Q: The target is a DUF2249 domain-containing protein: MRAKEITLDACDLEPPEPYELATAALKNLQPGEYVRLLIPRQPRILYPWLAEHSFMATTRRINDELFEIFIWAGHDTDTGSEINHMLK

The starting nanobody, numbered sequentially, is: QVQLQESGGGLVQPGGSLRLSCAASGSNIDIKRMGWYRQAPGKQRELVAAISKGLRPSYADSVKGRFTISRDNAKNTVYLQMNSLKPEDTAVYYCTARTSSSNLLYWGQGTQVTVSS

Predicted starting complex, target first:
């Protein structure tokens, strides 16, 4: 996989810290990069923000209290294709 | 910065056990979470287990009941006891850590675990 992962661990953080962490990283996201966000619950306010700012996301459940959210820029179709292939 | 040193990997038969260790070092570090990811050939890295500074563990469903994560805060060392190993547990196992000063995960170089007859 050629895309570069930025792995963020928000599991010990309280709202709104996970949201602030993810949005700050995404504002600085470069071509060919994606974020893997580790979080204890699916974040209700992050998903609308992603859609508003043209980010794509795929969520994978690890267990009942732990999720991974893969996030990439919608216009970065090469990165998106690599992530979708990786997660098949 | 944080340096992570894994040990304990190897070759084992199905049903066997291994114990992985990982020591974190660096000046003036406060490690909030430590954990283990694994990557099998042709697959992406997946979380296996993680443990907070308060010693609360979390496990992927695929390893619950077989693997036990533990941590020695005084040594900044995390352990993974792997029992009842299966061929599908074969992977490179990576130690991870998150500090109080950064939300990025630090990664070790990995240690190979091979479960084969």
């Amino acid at each position: 996989m050629r895309a570069k992962e930025i792995t963020l661990d928000a599991c010990d953080l309280e709202p709104p810290e996970p949201y602030e962490l993810a949005t700050a990283a995404l504002k600085n996201l470069q071509p060919g990069e994606y974020v893997r966000l580790l979080i204890p619950r699916q974040p209700r306010i992050l998903y609308p923000w992603l859609a508003e700012h043209s980010f794509m996301a795929t969520t994978r459940r690890i267990n009942d209290e732990l999720f991974e959210i893969f996030i990439w820029a919608g216009h970065d179709t090469d990165t998106g294709s690599e992530i979708n292939h990786m997660l098949k | 910065q944080v340096q992570l040193q894994e040990s304990g990997g190897g070759l084992v038969q199905p049903g066997g056990s291994l114990r992985l260790s990982c020591a974190a070092s660096g000046s003036n570090i406060d490690i909030k979470r430590m954990g283990w990811y694994r990557q099998a050939p042709g697959k992406q890295r997946e979380l296996v287990a993680a443990i907070s500074k308060g010693l609360r563990p979390s496990y992927a469903d695929s390893v619950k009941g077989r693997f036990t994560i533990s941590r020695d805060n005084a040594k900044n060392t995390v352990y993974l006891q792997m029992n009842s190993l299966k061929p599908e547990d074969t992977a490179v196992y990576y130690c991870t850590a998150r500090t109080s000063s950064s939300n990025l995960l630090y990664w070790g170089q990995g240690t190979q675990v091979t479960v084969s007859s």

A: All structures and outcomes here are computed, not measured, and real binding may differ.

Q: Does the binder substitution L105→Y hurt or help binding?

A: It is predicted to hurt. In CDR3, L105 lies against target T7 and D9, and its backbone hydrogen-bonds to that of T7. The mutant cannot be placed reliably, so tyrosine's bulk is only a possible cause.

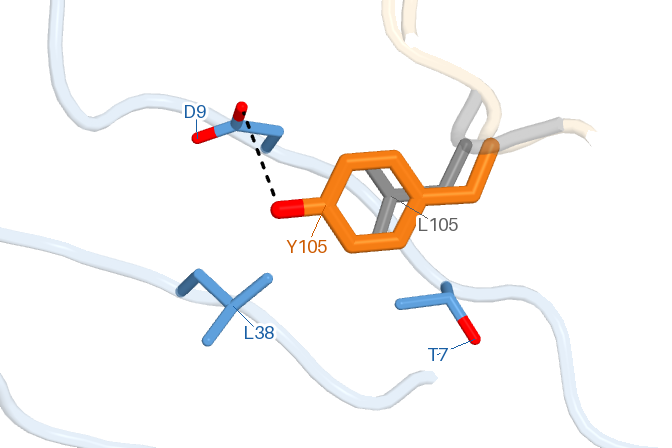
L105→Y near target T7, D9 and L38, with the old side chain gray, the new one orange and target residues blue. The close-ups each come from a single predicted structure, whose polar contacts are dashed; the text counts only contacts that most of the models share.

Q: Is L105→G expected to increase affinity?

A: No, a large decrease is expected. Glycine removes the side chain that rests on target T7 and D9 and may loosen the backbone pairing, though the mutant's position is uncertain.

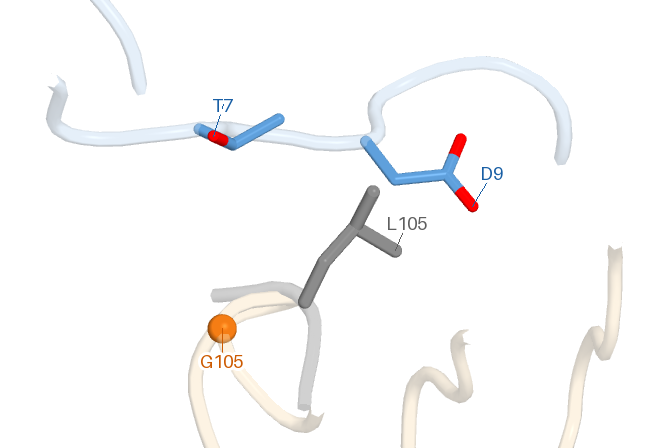
L105→G overlaid on the baseline's pose, with target T7 and D9.

Q: What do R33→G and L105→Q do to the strength of the complex?

A: They greatly weaken it in the prediction, leaving no dependable binding geometry. Glycine cannot keep CDR1 R33's salt bridge to target D9 or its packing against C11, and glutamine makes binder position 105 polar. Either could be responsible.

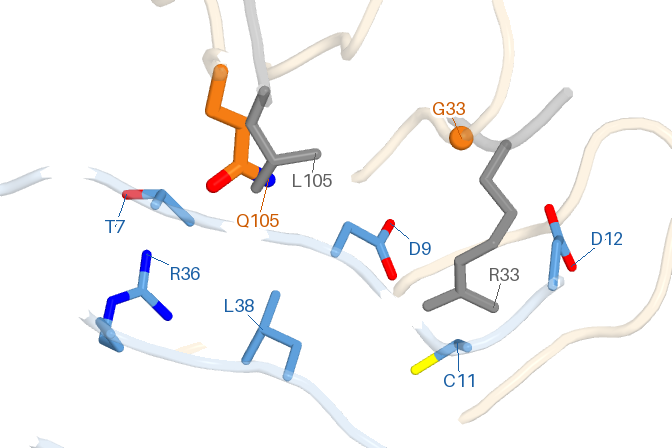
R33→G and L105→Q beside target T7, D9 and C11.

Q: Would R33→G with L105→T make a stronger or weaker candidate?

A: Much weaker, the prediction suggests, with its placement unresolved. The binder again gives up the charge facing target D9, while the short, branched threonine may cover target T7 less well than leucine.

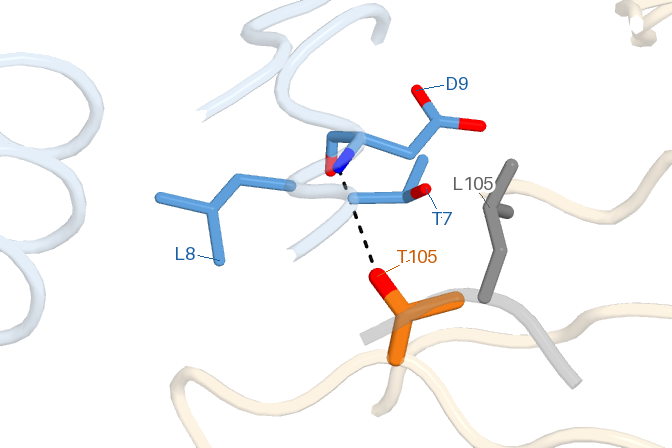
L105→T beside target T7, L8 and D9.

Q: Is R33→S with R98→K an upgrade over the baseline?

A: No, it is a large predicted downgrade. Both arginines pair with target D9, and R98, in CDR3, also reaches target D12. Serine is neutral, and lysine keeps the charge with fewer hydrogen-bonding options. Without a trustworthy structure, the cause stays open.

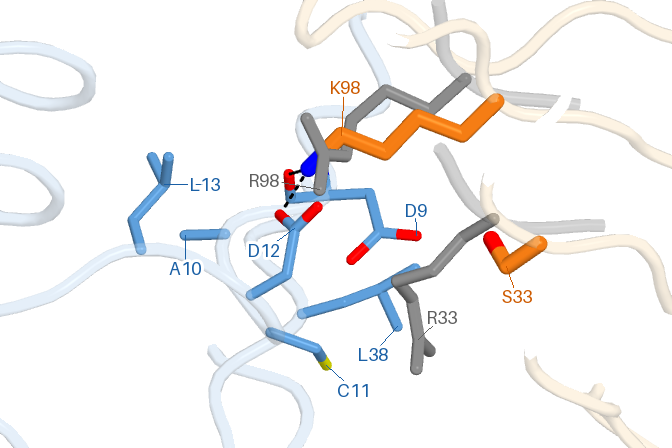
R33→S and R98→K around target D9, C11 and D12.

Q: Is the Y59→V mutant a poorer binder than the baseline?

A: No, it is predicted to bind better, and becomes the baseline. This CDR2 position keeps its backbone hydrogen bond to target N63, while binder D61 gains a backbone pairing with target I62. Valine favors extended backbones, which may help align this stretch.

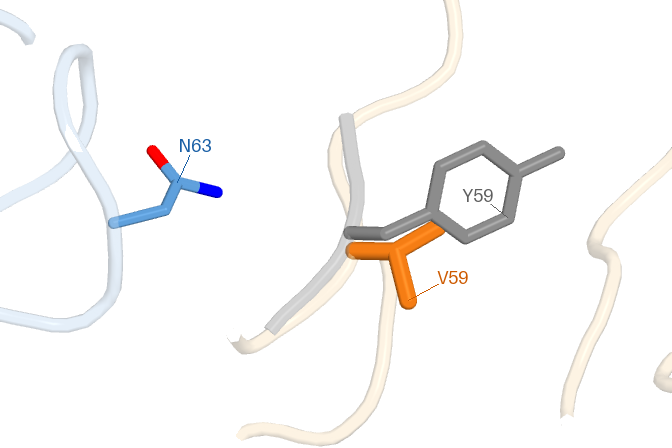
Y59→V beside target N63.

Q: With V59 in place, does L105→Y hurt or help?

A: It hurts predicted binding again. Tyrosine touches target T7 and D9 and reaches L38 too, but the backbone hydrogen bond to T7 disappears. Accommodating the ring may pull the backbones apart.

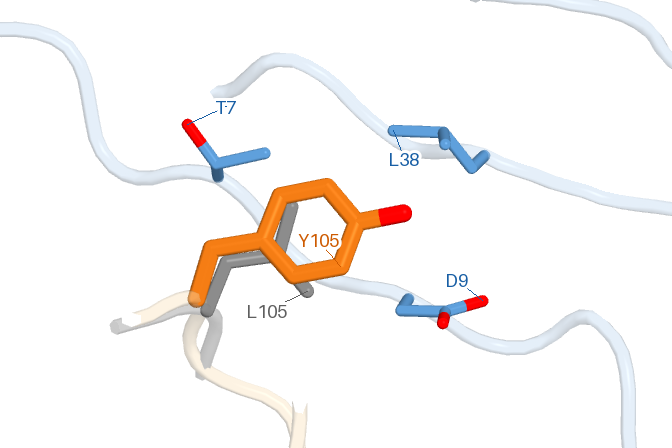
L105→Y among target T7, D9 and L38.

Q: Should R33→N with V59→S raise affinity?

A: No, a decrease is expected. Binder position 33 trades its salt bridge with target D9 for a hydrogen bond and leaves target C11. Serine still bonds to target N63, but binder D61 loses its pairing with target I62. Both losses may contribute.

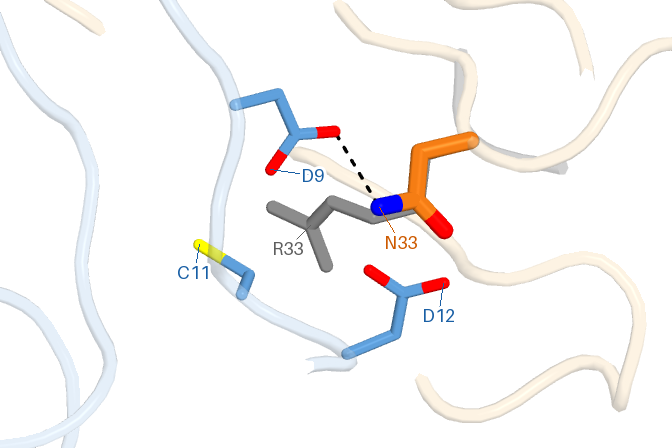
R33→N beside target D9, C11 and D12.

Q: How do R56→N and L105→R affect the complex's strength?

A: They weaken the modelled complex greatly, and no clear arrangement emerges. Asparagine cannot replace the salt bridge from CDR2 R56 to target E65, and arginine puts a long, charged group where leucine meets target T7. Their effects cannot be separated.

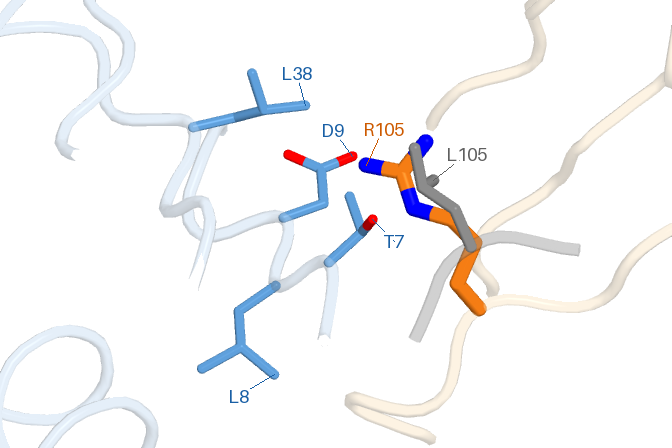
L105→R near target T7, D9 and L38.

Q: Would R98→L be a stronger or weaker candidate?

A: Far weaker, by prediction. Leucine still touches target D9 but forms no salt bridges with D9 or D12. Hydrogen bonds also vanish from binder Y37, N103 and L105 to target E68, D9 and T7, respectively, suggesting a disturbance that goes beyond the lost charge.

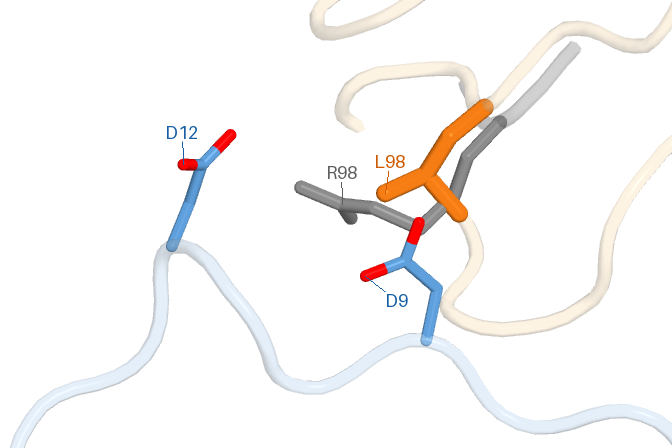
R98→L beside target D9 and D12.

Q: Are R98→N, L104→Y and L105→F together an upgrade?

A: No, they are a large computed downgrade. The CDR3 rings add contacts, Y104 with target I6 and F105 with target L38, which binder L47 now touches too. However, N98 offers target D9 a hydrogen bond in place of a salt bridge, the bridge to D12 goes, and binder N103 loses a bond to D9's backbone. The extra packing apparently cannot compensate.

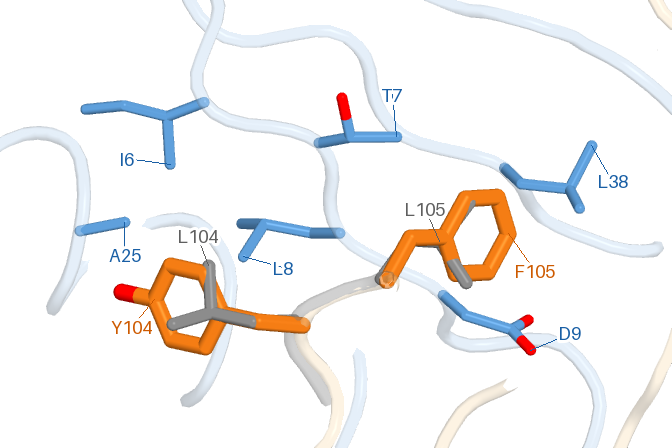
L104→Y and L105→F along target I6, T7, L8, D9 and L38.

Q: Is the mutant with S58→I, N103→R and L105→K a poorer binder?

A: Yes, it is predicted to be far poorer, with no reliable placement. Isoleucine lacks the hydroxyl of CDR2 S58, a residue that hydrogen-bonds to target N63. In CDR3, long positive side chains replace residues whose backbones pair with target D9 and T7, possibly disrupting that pairing.

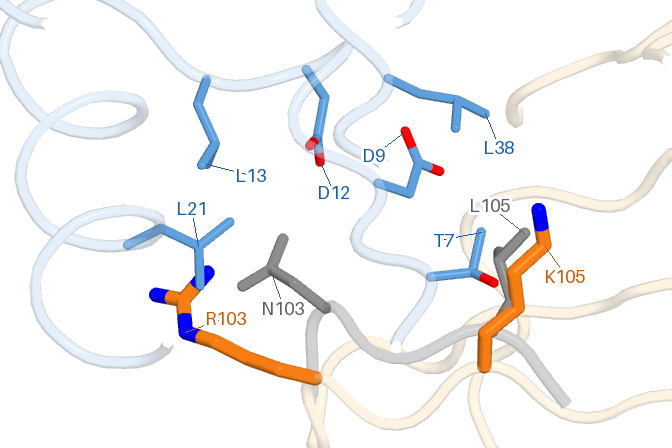
N103→R and L105→K overlaid on the baseline's pose, near target T7, D9 and L21.

Q: Do S58→K, R98→I and N103→H hurt or help?

A: They hurt predicted binding badly. Together they alter the binder's partners for target N63, D9, D12 and L21. The resulting structure is too uncertain to show which change matters.

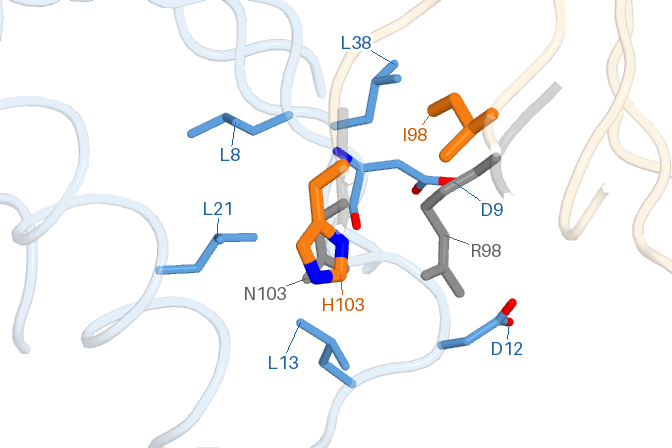
R98→I and N103→H near target D9, D12 and L21.

Q: Is L105→S expected to increase affinity?

A: No, a steep drop is expected, and the binding geometry is unclear. Like glycine, serine probably offers too little nonpolar surface to cover target T7.

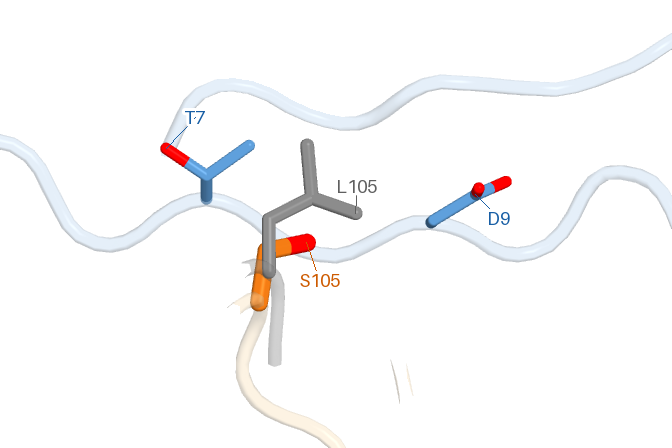
L105→S beside target T7 and D9.

Q: What do R98→T and L104→E do to the strength of the complex?

A: They strengthen it greatly in the prediction, and both join the baseline. T98 touches target D9 without arginine's salt bridges, E104 lies against target I6 as well as L8, and binder R33 now reaches target D12. Meanwhile, binder N103 loses a hydrogen bond to target D9, and binder L105 no longer touches that residue. These contacts do not readily explain the gain, and neither substitution can take the credit alone.

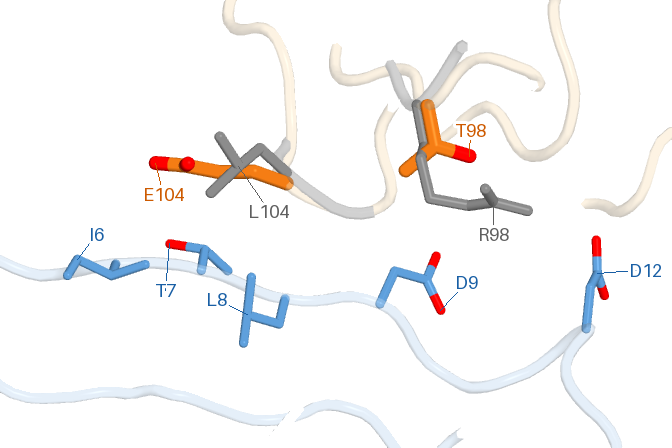
R98→T and L104→E near target I6, L8, D9 and D12.

Q: Would N28→G, K32→R and R56→K give a stronger or weaker candidate?

A: A stronger one is predicted, and all three enter the baseline. In CDR1, K32 has no lasting contact, whereas R32 forms a salt bridge with target D12. K56 preserves the bridge to target E65, binder position 28 has no stable partner either way, and binder T98 loses touch with target D9. The new bridge is a plausible cause, though it is not tested alone.

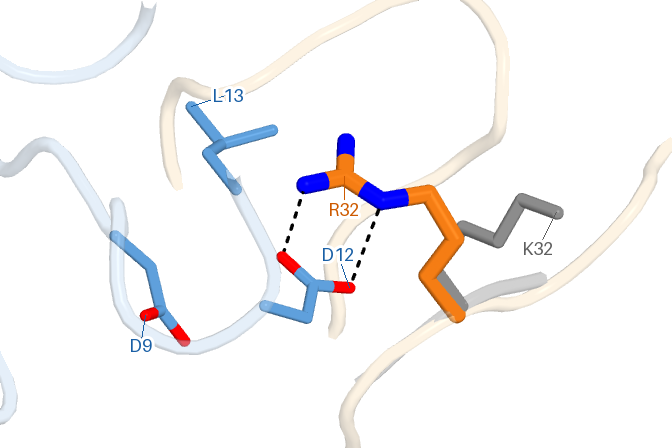
K32→R near target D9, D12 and L13.

Q: Is the combination of R33→K, V59→P and E104→Q an upgrade?

A: No, it is a large predicted downgrade. K33 forms salt bridges with target D9 and D12 but loses arginine's packing against C11 and D12. P59 keeps the backbone bond to target N63, and Q104 touches target I6 as well as L8. Binder Y37 loses its hydrogen bond to target E68. Lost contacts, proline's rigidity or the removal of glutamate's charge could each matter.

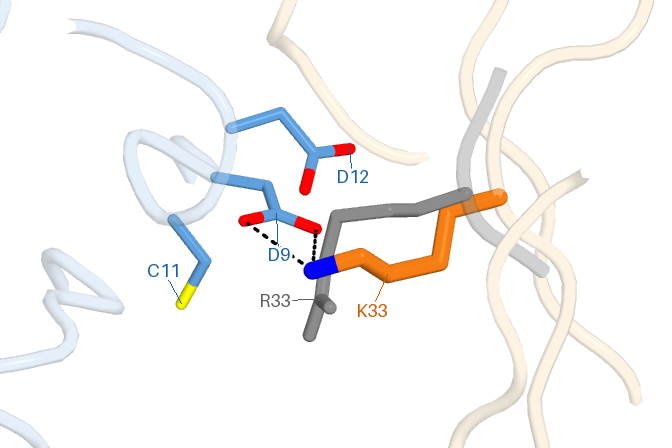
R33→K beside target D9, C11 and D12.

Q: Which design comes out best overall?

A: The one carrying N28→G, K32→R, R56→K, Y59→V, R98→T and L104→E, which is predicted to bind far better than the start: QVQLQESGGGLVQPGGSLRLSCAASGSGIDIRRMGWYRQAPGKQRELVAAISKGLKPSVADSVKGRFTISRDNAKNTVYLQMNSLKPEDTAVYYCTATTSSSNELYWGQGTQVTVSS

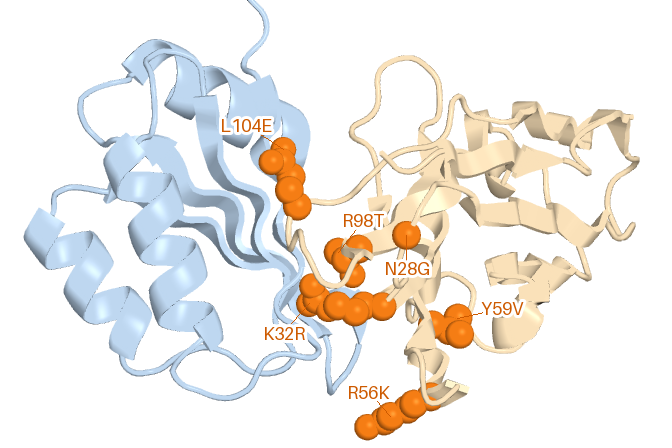
The whole final complex, with the target pale blue, the binder pale orange and side chains that differ from the start as orange spheres.

Q: What does this target want from a binder?

A: The predictions favor backbone pairing along two stretches: binder N103 and L105 with target D9 and T7, and binder V59 and D61 with target N63 and I62. Leucine is the best residue tried at 105, and valine improves on tyrosine at 59.

They also favor arginines at binder 32 and 33, facing the target's acidic D12 and D9. Arginine at binder 98 is dispensable when threonine replaces it alongside E104, but leucine alone is a poor exchange. Around this core, the best design keeps salt bridges from binder R45, K56 and D61 to target E5, E65 and R61, and hydrogen bonds from binder Y37 and S58 to target E68 and N63.

The predictions argue against small or aromatic residues at binder 105. Charged residues there and replacements of binder R33, S58 or N103 also fare poorly, though these appear only in combinations. Added contacts seem to be worth little when they cost backbone hydrogen bonds.